# An antibody Fv against a Pelotomaculum helix-turn-helix protein

The target is a helix-turn-helix protein from Pelotomaculum.

Target sequence: MRPTALKLARIKAGLRQNEVSSATGIAITTLSRLENRKARPSLMVLQKLSKVLNTPLDQLAQDYPIKEAQ

Starting Fv, numbered sequentially along each chain: VH: QVQLQQPGTELVNPGASLKMSCKTSGYTSTDYFLHWVKQTPGQGLEWIGAILPAGGYTSYSQKFKGKATLTTDTSSSTAYMQLSSLTSEDSAVYYCARWASYDGHYWGQGTSVTVSS VL: QIVLTQSPSSLAVSVGEKVTLSCKSSQSLSVSDSKYNNLAWYQQKSGRSPKLLLHWGFTRASGVPDRFTGSGSGTDFTLTISSVKAEDLAVYYCQQSFKNPRTFGGGTKLEIK

Co-folded model of the target and the binder:
């Protein structure tokens, strides 16, 4: 299975999952599931990841149907 | 099955604005970004921007800020692109597309816009 | 923005010949230890919208014949058609999704003699 755009953006940024978790408040388990296509992100989650990873939101979103807002 | 339906042609006057449609079907439109691409014989393919219907989030290429405005009407599953202050440089084929690496890339058939001189 | 330069701009070949198309990027499209790249190849026939051929580590899209293969890394990428068929008459584009704005190469027009 191809890596997600999220995983590639994290590696490009030189960050570990725990560092992204600390910066965004998103649980490490959620990040792991997103990176492995096991979860759908919300718009809010994508916005946080886009900011921390300096990566356009639509690029991070390409691997998922987006979850409706909570 | 996923379909993106666009009008075939638009003939417009210089200086006018044009709002073109992309009617989506066969998927939940609020779940996916919709991208817009311009194609000319001389300039090739150019990414204009993208919109997520849920929340109205947009992203634009810097070149098209101020020229293109992306909107959606989720009740009709239709996306729109408005081009302002049309000139001959805006004459092109415009595509809408849904790009999802896990679920395929779908393109509309394109709208050919001619700005009459 | 990332500039993609395709060569040749056009070529004409006979059915059954091997074709190699080049795409060169102004910046590396590789991620550190990843074997994947953010480069896609599209086929566009006259009057039609683009059709995805290859993406992400040169994975063929659904329904794409295996005569279409990709190779390359870093800044230099190649699309190979191992035995050209008449239906392969088209313009071929590379596209990067490594950074926004997404950009396309200028295209290579493939003609069949």
């Amino acid at each position: 299975m191809r890596p997600t755009a999220l995983k590639l953006a994290r590696i490009k940024a030189g960050l570990r999952q725990n560092e992204v978790s600390s910066a965004t408040g998103i649980a490490i388990t959620t990040l792991s599931r997103l990176e492995n296509r096991k979860a759908r992100p919300s718009l809010m989650v994508l916005q946080k990841l886009s900011k921390v990873l300096n990566t356009p939101l639509d690029q991070l979103a390409q691997d998922y149907p987006i979850k409706e807002a909570q | 099955q996923v379909q993106l339906q666009q009008p075939g042609t638009e003939l417009v006057n210089p200086g006018a604005s044009l709002k073109m449609s992309c009617k989506t079907s066969g998927y939940t439109s609020t779940d996916y970004f919709l991208h817009w691409v311009k194609q000319t014989p001389g300039q090739g393919l150019e990414w204009i921007g993208a919109i997520l219907p849920a929340g109205g989030y947009t992203s634009y290429s810097q070149k098209f800020k101020g020229k293109a405005t992306l909107t959606t009407d989720t009740s009709s599953s239709t996306a729109y692109m408005q081009l302002s202050s049309l000139t001959s440089e805006d004459s092109a084929v415009y595509y809408c597309a849904r790009w999802a690496s896990y679920d395929g890339h779908y393109w509309g058939q394109g709208t050919s816009v001619t700005v009459s001189s | 923005q990332i500039v993609l330069t395709q060569s040749p701009s056009s070529l004409a070949v006979s059915v059954g010949e091997k074709v190699t198309l080049s795409c060169k990027s102004s910046q590396s499209l590789s991620v550190s230890d990843s074997k994947y790249n953010n480069l896609a190849w599209y086929q566009q026939k006259s009057g039609r919208s683009p059709k995805l051929l290859l993406h992400w580590g040169f994975t063929r899209a659904s329904g794409v014949p295996d005569r279409f293969t990709g190779s390359g890394s870093g800044t230099d990428f190649t699309l190979t058609i191992s035995s050209v068929k008449a239906e392969d008459l088209a313009v071929y584009y590379c596209q990067q999704s490594f950074k926004n704005p997404r950009t396309f190469g200028g295209g290579t027009k493939l003609e069949i003699k």

Nothing was measured in the lab: every structure here was predicted, and every effect was judged from the modelled interface.

## The light-chain loops

The first mutant was L:Y36G (L: and H: mark the antibody's light and heavy chains; residues without a prefix are the target's). In CDR-L1, the tyrosine lay against R2 and P3. Predicted affinity fell. Glycine kept no steady contact, suggesting that the target's N-terminal loop needs a side chain to rest on.

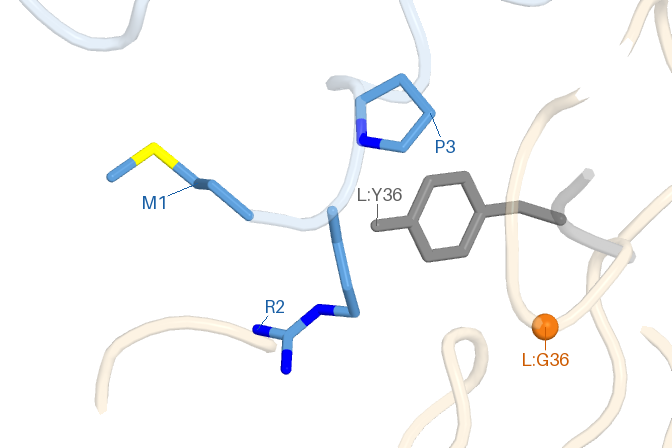
L:Y36G near M1, R2 and P3, with the old side chain in gray, the new residue in orange and the target in blue. Here and below, any dashes link polar atoms that lie close in one sampled model; the discussion ignores those that don't recur across predictions.

L:S97Q changed a CDR-L3 serine whose backbone hydrogen-bonded to Q59. The model saw little difference. Glutamine kept that bond, which does not require a particular side chain, although nearby L:N100 lost its own bond to Q59.

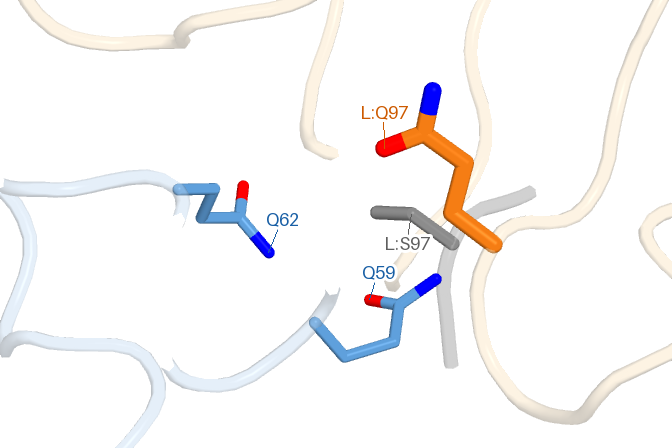
L:S97Q beside Q59 and Q62.

L:V31G and L:Y36K came together in CDR-L1, where the valine touched L8 and I11 and the tyrosine covered R2 and P3. Predicted affinity fell steeply, and the model could not place the antibody reliably. Lost nonpolar packing and a positive charge near R2 are both plausible causes, but their effects cannot be separated.

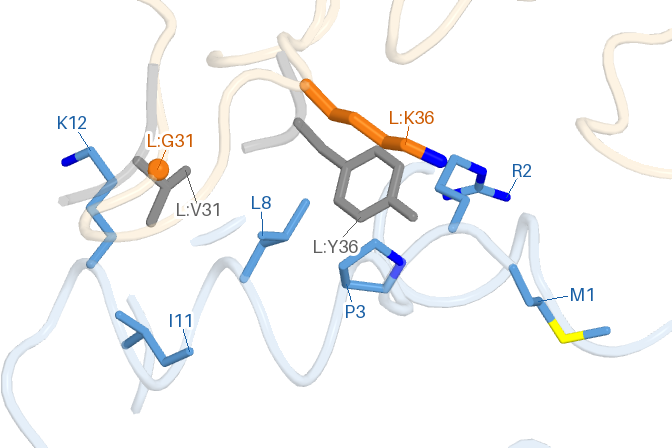
L:V31G and L:Y36K with R2, P3, L8, I11 and K12.

## CDR-H2, CDR-H3 and the light-chain flank

H:Y102G was paired with L:S34K. The CDR-H3 tyrosine lay along Q62, D63, Y64 and P65 and hydrogen-bonded to the Y64 backbone, while the CDR-L1 serine grazed L8. Predicted affinity held roughly level. The glycine only brushed R2 and the lysine found no lasting partner, but H:S101 gained packing on D63 and L:Y36 on L8. Those adjustments may have compensated for the missing ring.

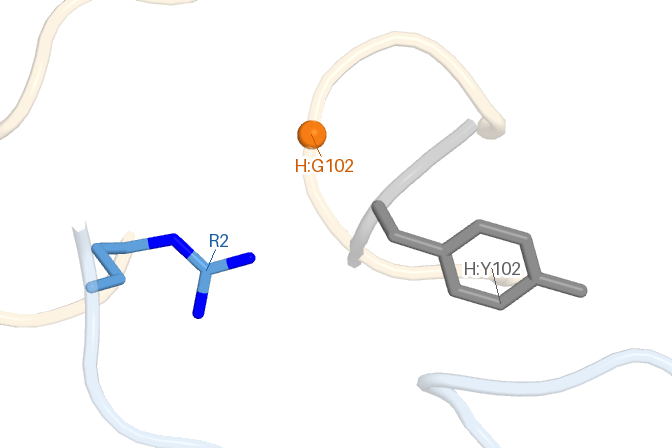
H:Y102G near R2, with the old binder laid onto the new pose.

In CDR-H2, H:A54L enlarged an alanine that made glancing contact with L43. This mutant was about as likely to bind as the parent, by the model. Leucine reached E68, and L:W56 picked up Q62. A nonpolar group against a charged residue in the target's tail probably offers little.

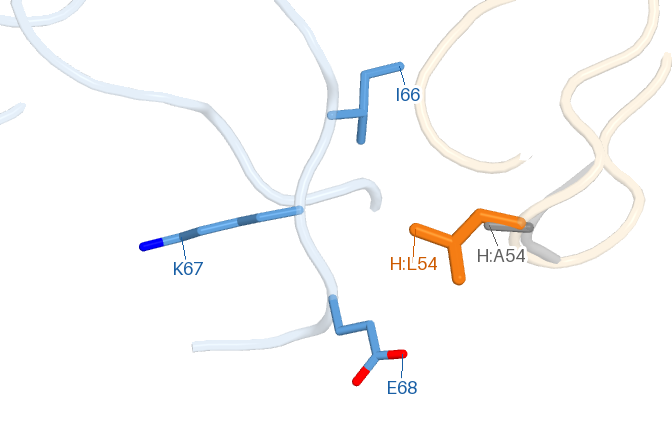
H:A54L beside I66, K67 and E68.

H:G56S altered a glycine in the same loop that had no regular contact with the target. Predicted affinity barely moved. Serine also stayed clear, so the position appears to lie outside the interface. L:W56 again met Q62, with no evident benefit.

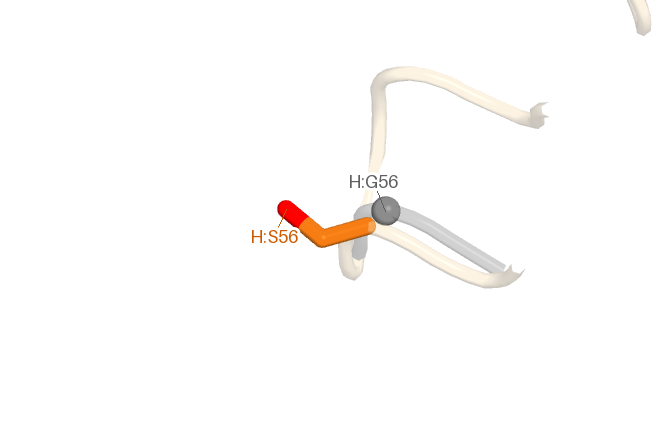
H:G56S, with no target residue close enough to be drawn.

L:Y36F removed the hydroxyl from the ring resting on R2 and P3. The prediction was essentially unchanged. Phenylalanine covered the same residues, implying that the hydroxyl contributed little to this patch.

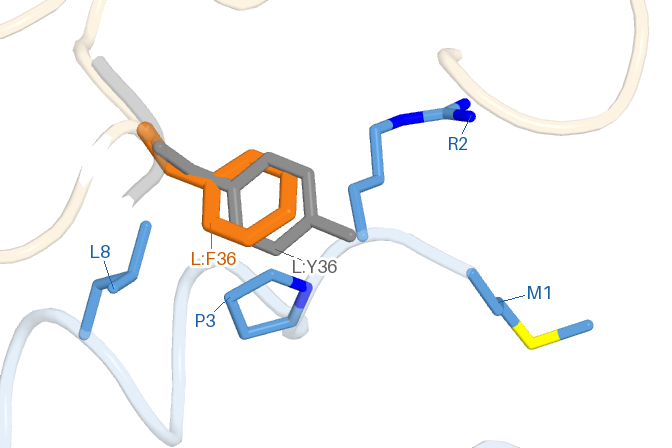
L:Y36F with M1, R2, P3 and L8.

The next mutant combined H:S59H and H:S101D. H:S59, in CDR-H2, skimmed D58. H:S101, in CDR-H3, hydrogen-bonded to D63 and used its backbone to bond with R2 and the Q62 backbone. The pair was less likely to bind, by the model. Histidine still only skimmed D58. Aspartate packed against R2 and formed a salt bridge with it, but the serine's hydrogen bonds were gone and the new negative charge sat close to D63. That trade may explain the decline, though neither mutation was tested alone.

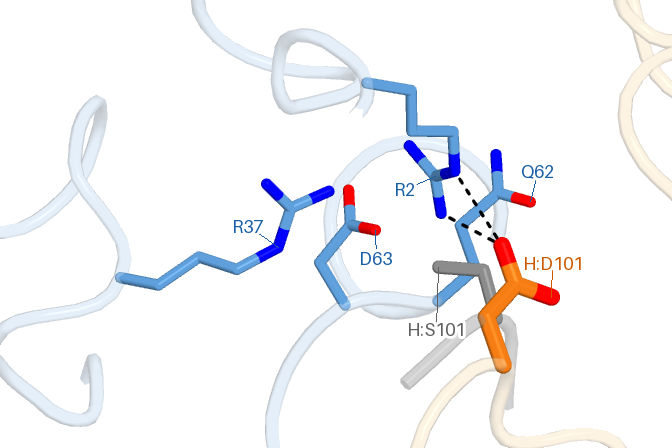
H:S101D among R2, R37, Q62 and D63.

## Aromatic residues in CDR-L2 and CDR-H1

L:W56G took away a CDR-L2 tryptophan spread across R2, P3, T4 and L8. Predicted affinity dropped. Glycine retained just a faint touch on R2. The broad indole probably serves to bridge the N-terminal loop and the helix after it, which a residue with no side chain cannot do.

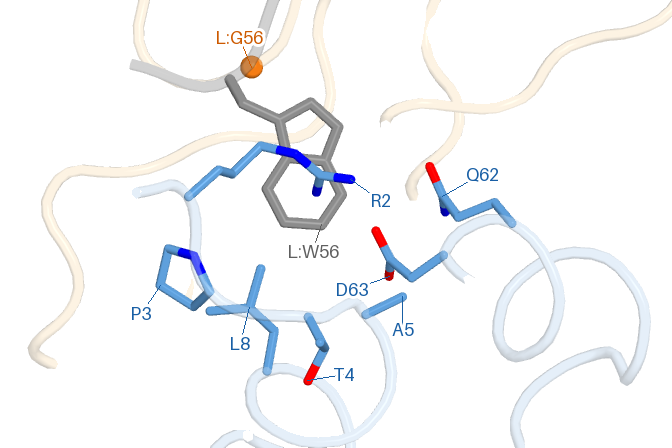
L:W56G with R2, P3, T4, A5, L8, Q62 and D63.

H:F33E replaced a CDR-H1 phenylalanine nestled against L57, D58 and A61. By the model, binding became far less likely, and no dependable pose emerged. Going by the parent's structure, glutamate would remove a nonpolar surface from L57 and A61 while bringing a negative charge next to D58. Either could be costly.

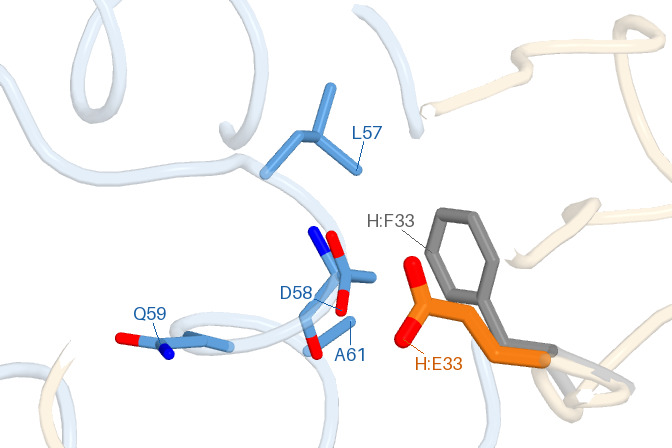
H:F33E laid onto the earlier design's pose, beside L57, D58, Q59 and A61.

## CDR-L3 and its neighbors

L:F98W enlarged the CDR-L3 ring that leaned on K12. Predicted affinity rose, and this mutant became the parent. Tryptophan still lay against K12, while L:Y36 gained L8 and L:N100 lost its hydrogen bond to Q59. An indole offers more surface to a lysine's hydrocarbon chain and can interact favorably with its charge, which may account for the gain.

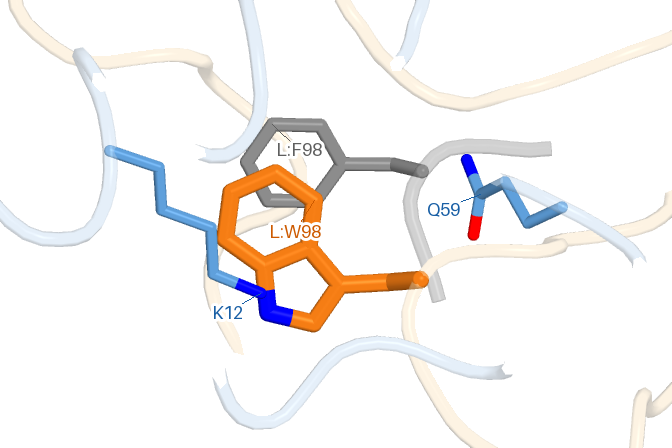
L:F98W beside K12 and Q59.

On that background, H:A54F was combined with L:Y36R. The alanine lightly touched L43, and the tyrosine now covered R2, P3 and L8. The result was a large fall in predicted affinity, with no trustworthy pose. As with the earlier lysine, a positive charge near R2 is a suspect, but the bulky phenylalanine could also be responsible.

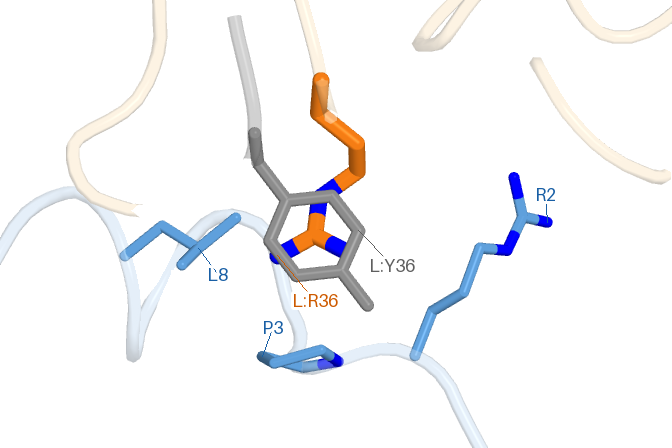
L:Y36R with R2, P3 and L8.

L:Y36M swapped the same tyrosine, on R2, P3 and L8, for a flexible sulfur-containing chain. Predicted affinity stayed near the parent's. Methionine left R2 and settled against P3, L8 and I11, while L:N38 gained contact with L8 and L:V31 lost it. An aromatic ring therefore seems optional if its replacement can adapt to this surface.

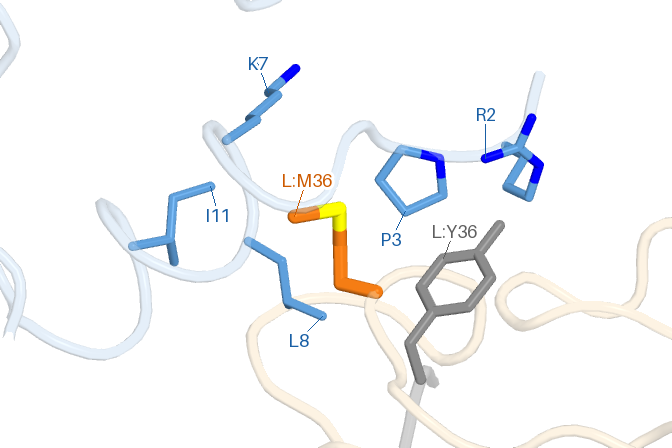
L:Y36M with R2, P3, K7, L8 and I11.

L:R102K changed the CDR-L3 arginine that formed a salt bridge with D58. The model rated this mutant more likely to bind, and it took over as the parent. Lysine preserved the bridge. Elsewhere, the L:S30 backbone hydrogen-bonded to K12 and L:W98 reached A9, while L:S97 lost its backbone bond to Q59. The smaller charged group may have let the light chain sit better against the helix carrying A9 and K12.

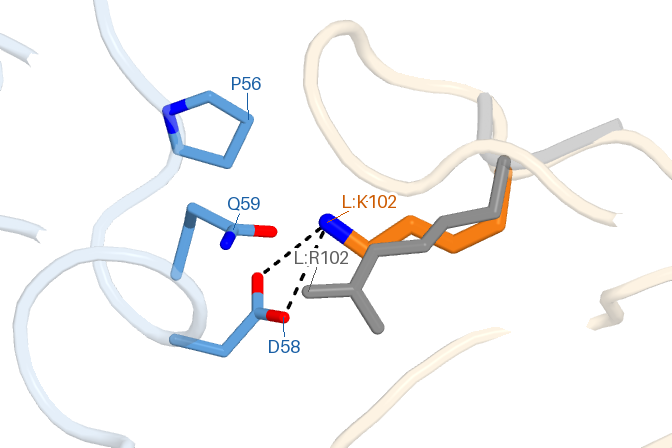
L:R102K beside P56, D58 and Q59.

## CDR-L1, CDR-L2 and CDR-H3

L:S32G trimmed a CDR-L1 serine that just reached I11. There was no appreciable change in predicted affinity. Glycine hovered at the edge of L8, I11 and K12, consistent with the serine having contributed little in this parent.

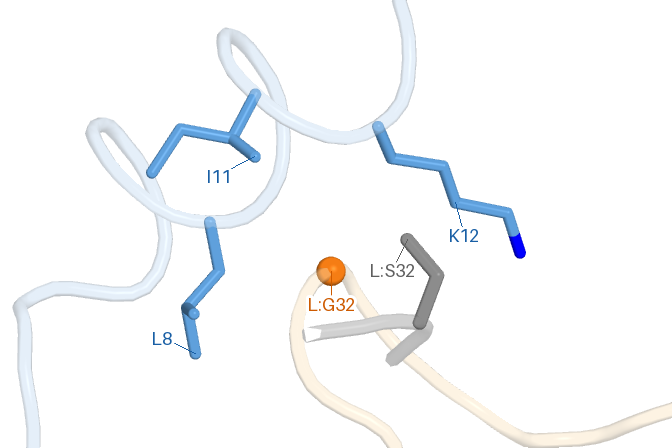
L:S32G near L8, I11 and K12, with the old binder laid onto the new pose.

H:Y102L arrived with L:G57A. In this parent, the tyrosine shared a backbone hydrogen bond with Q62 and lay along D63, Y64 and P65, whereas the CDR-L2 glycine had no stable contact. Predicted affinity rose, and both mutations were carried forward. Leucine packed against D63 and Y64, and alanine stayed off the target. L:S32 settled onto I11 and K12, L:W98 gained A5 but left K12, and H:F33 lost A61. The benefit may come from this wider repositioning, and it cannot be assigned to either mutation alone.

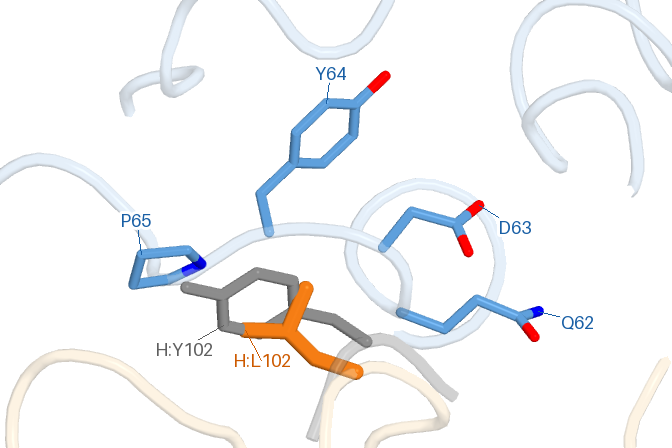
H:Y102L alongside Q62, D63, Y64 and P65.

L:Y36L put a branched nonpolar side chain in place of the ring on R2, P3 and L8. Predicted affinity plunged, and the model found no convincing pose. The contacts do not explain so large a loss. Phenylalanine and methionine had been tolerated in earlier parents, so shape or the changed background may matter here more than hydrophobicity alone.

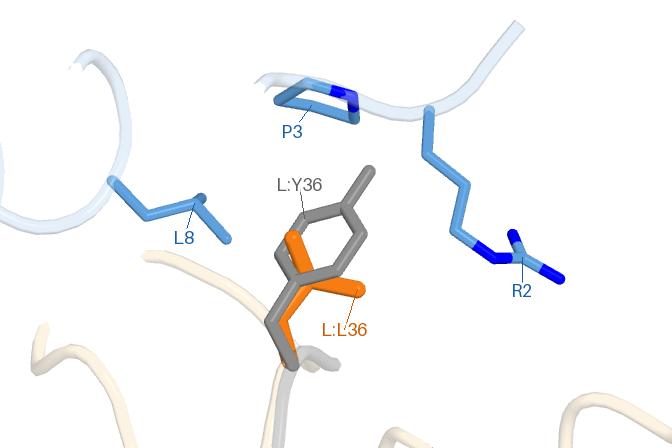
L:Y36L with R2, P3 and L8.

## The whole interface

The best design carried L:F98W, L:R102K, H:Y102L and L:G57A. Its modelled interface was confident, and it was far more likely to bind than the starting Fv, by the model.

Final sequence: VH: QVQLQQPGTELVNPGASLKMSCKTSGYTSTDYFLHWVKQTPGQGLEWIGAILPAGGYTSYSQKFKGKATLTTDTSSSTAYMQLSSLTSEDSAVYYCARWASLDGHYWGQGTSVTVSS VL: QIVLTQSPSSLAVSVGEKVTLSCKSSQSLSVSDSKYNNLAWYQQKSGRSPKLLLHWAFTRASGVPDRFTGSGSGTDFTLTISSVKAEDLAVYYCQQSWKNPKTFGGGTKLEIK

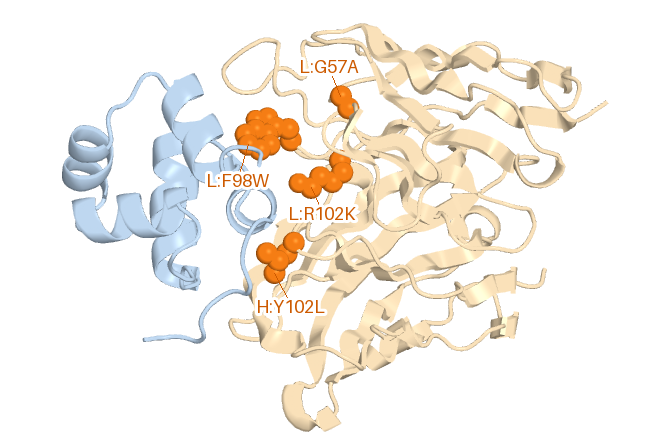
The final complex, with the target in pale blue, the antibody in pale orange and the side chains that differ from the start as orange spheres.

Around R2, P3 and L8, the predictions favor broad packing surfaces: tryptophan at L:56 and tyrosine at L:36, with phenylalanine or methionine as possible alternatives to the latter. Along the helix from A5 to K12, they favor tryptophan at L:98, which finally rested on A5 and A9 as well as T55 and Q59.

At L57 and D58, they favor the ring of H:F33 together with a positive partner for D58 at L:102, where lysine outperformed arginine. The stretch from Q62 to Y64 appears to suit a neutral hydrogen-bonding serine at H:101 and needs no aromatic at H:102, where leucine served in the best design. H:D31 on R40, H:L52 on L43 and I66, and H:Y57 on L57 persisted from the start, though their importance was never tested.

The predictions argue against glycine at L:36 or L:56, leucine at L:36 and glutamate at H:33. On the weaker evidence of double mutants, they also discourage positive charge at L:36, near R2, and negative charge at H:101, near D63.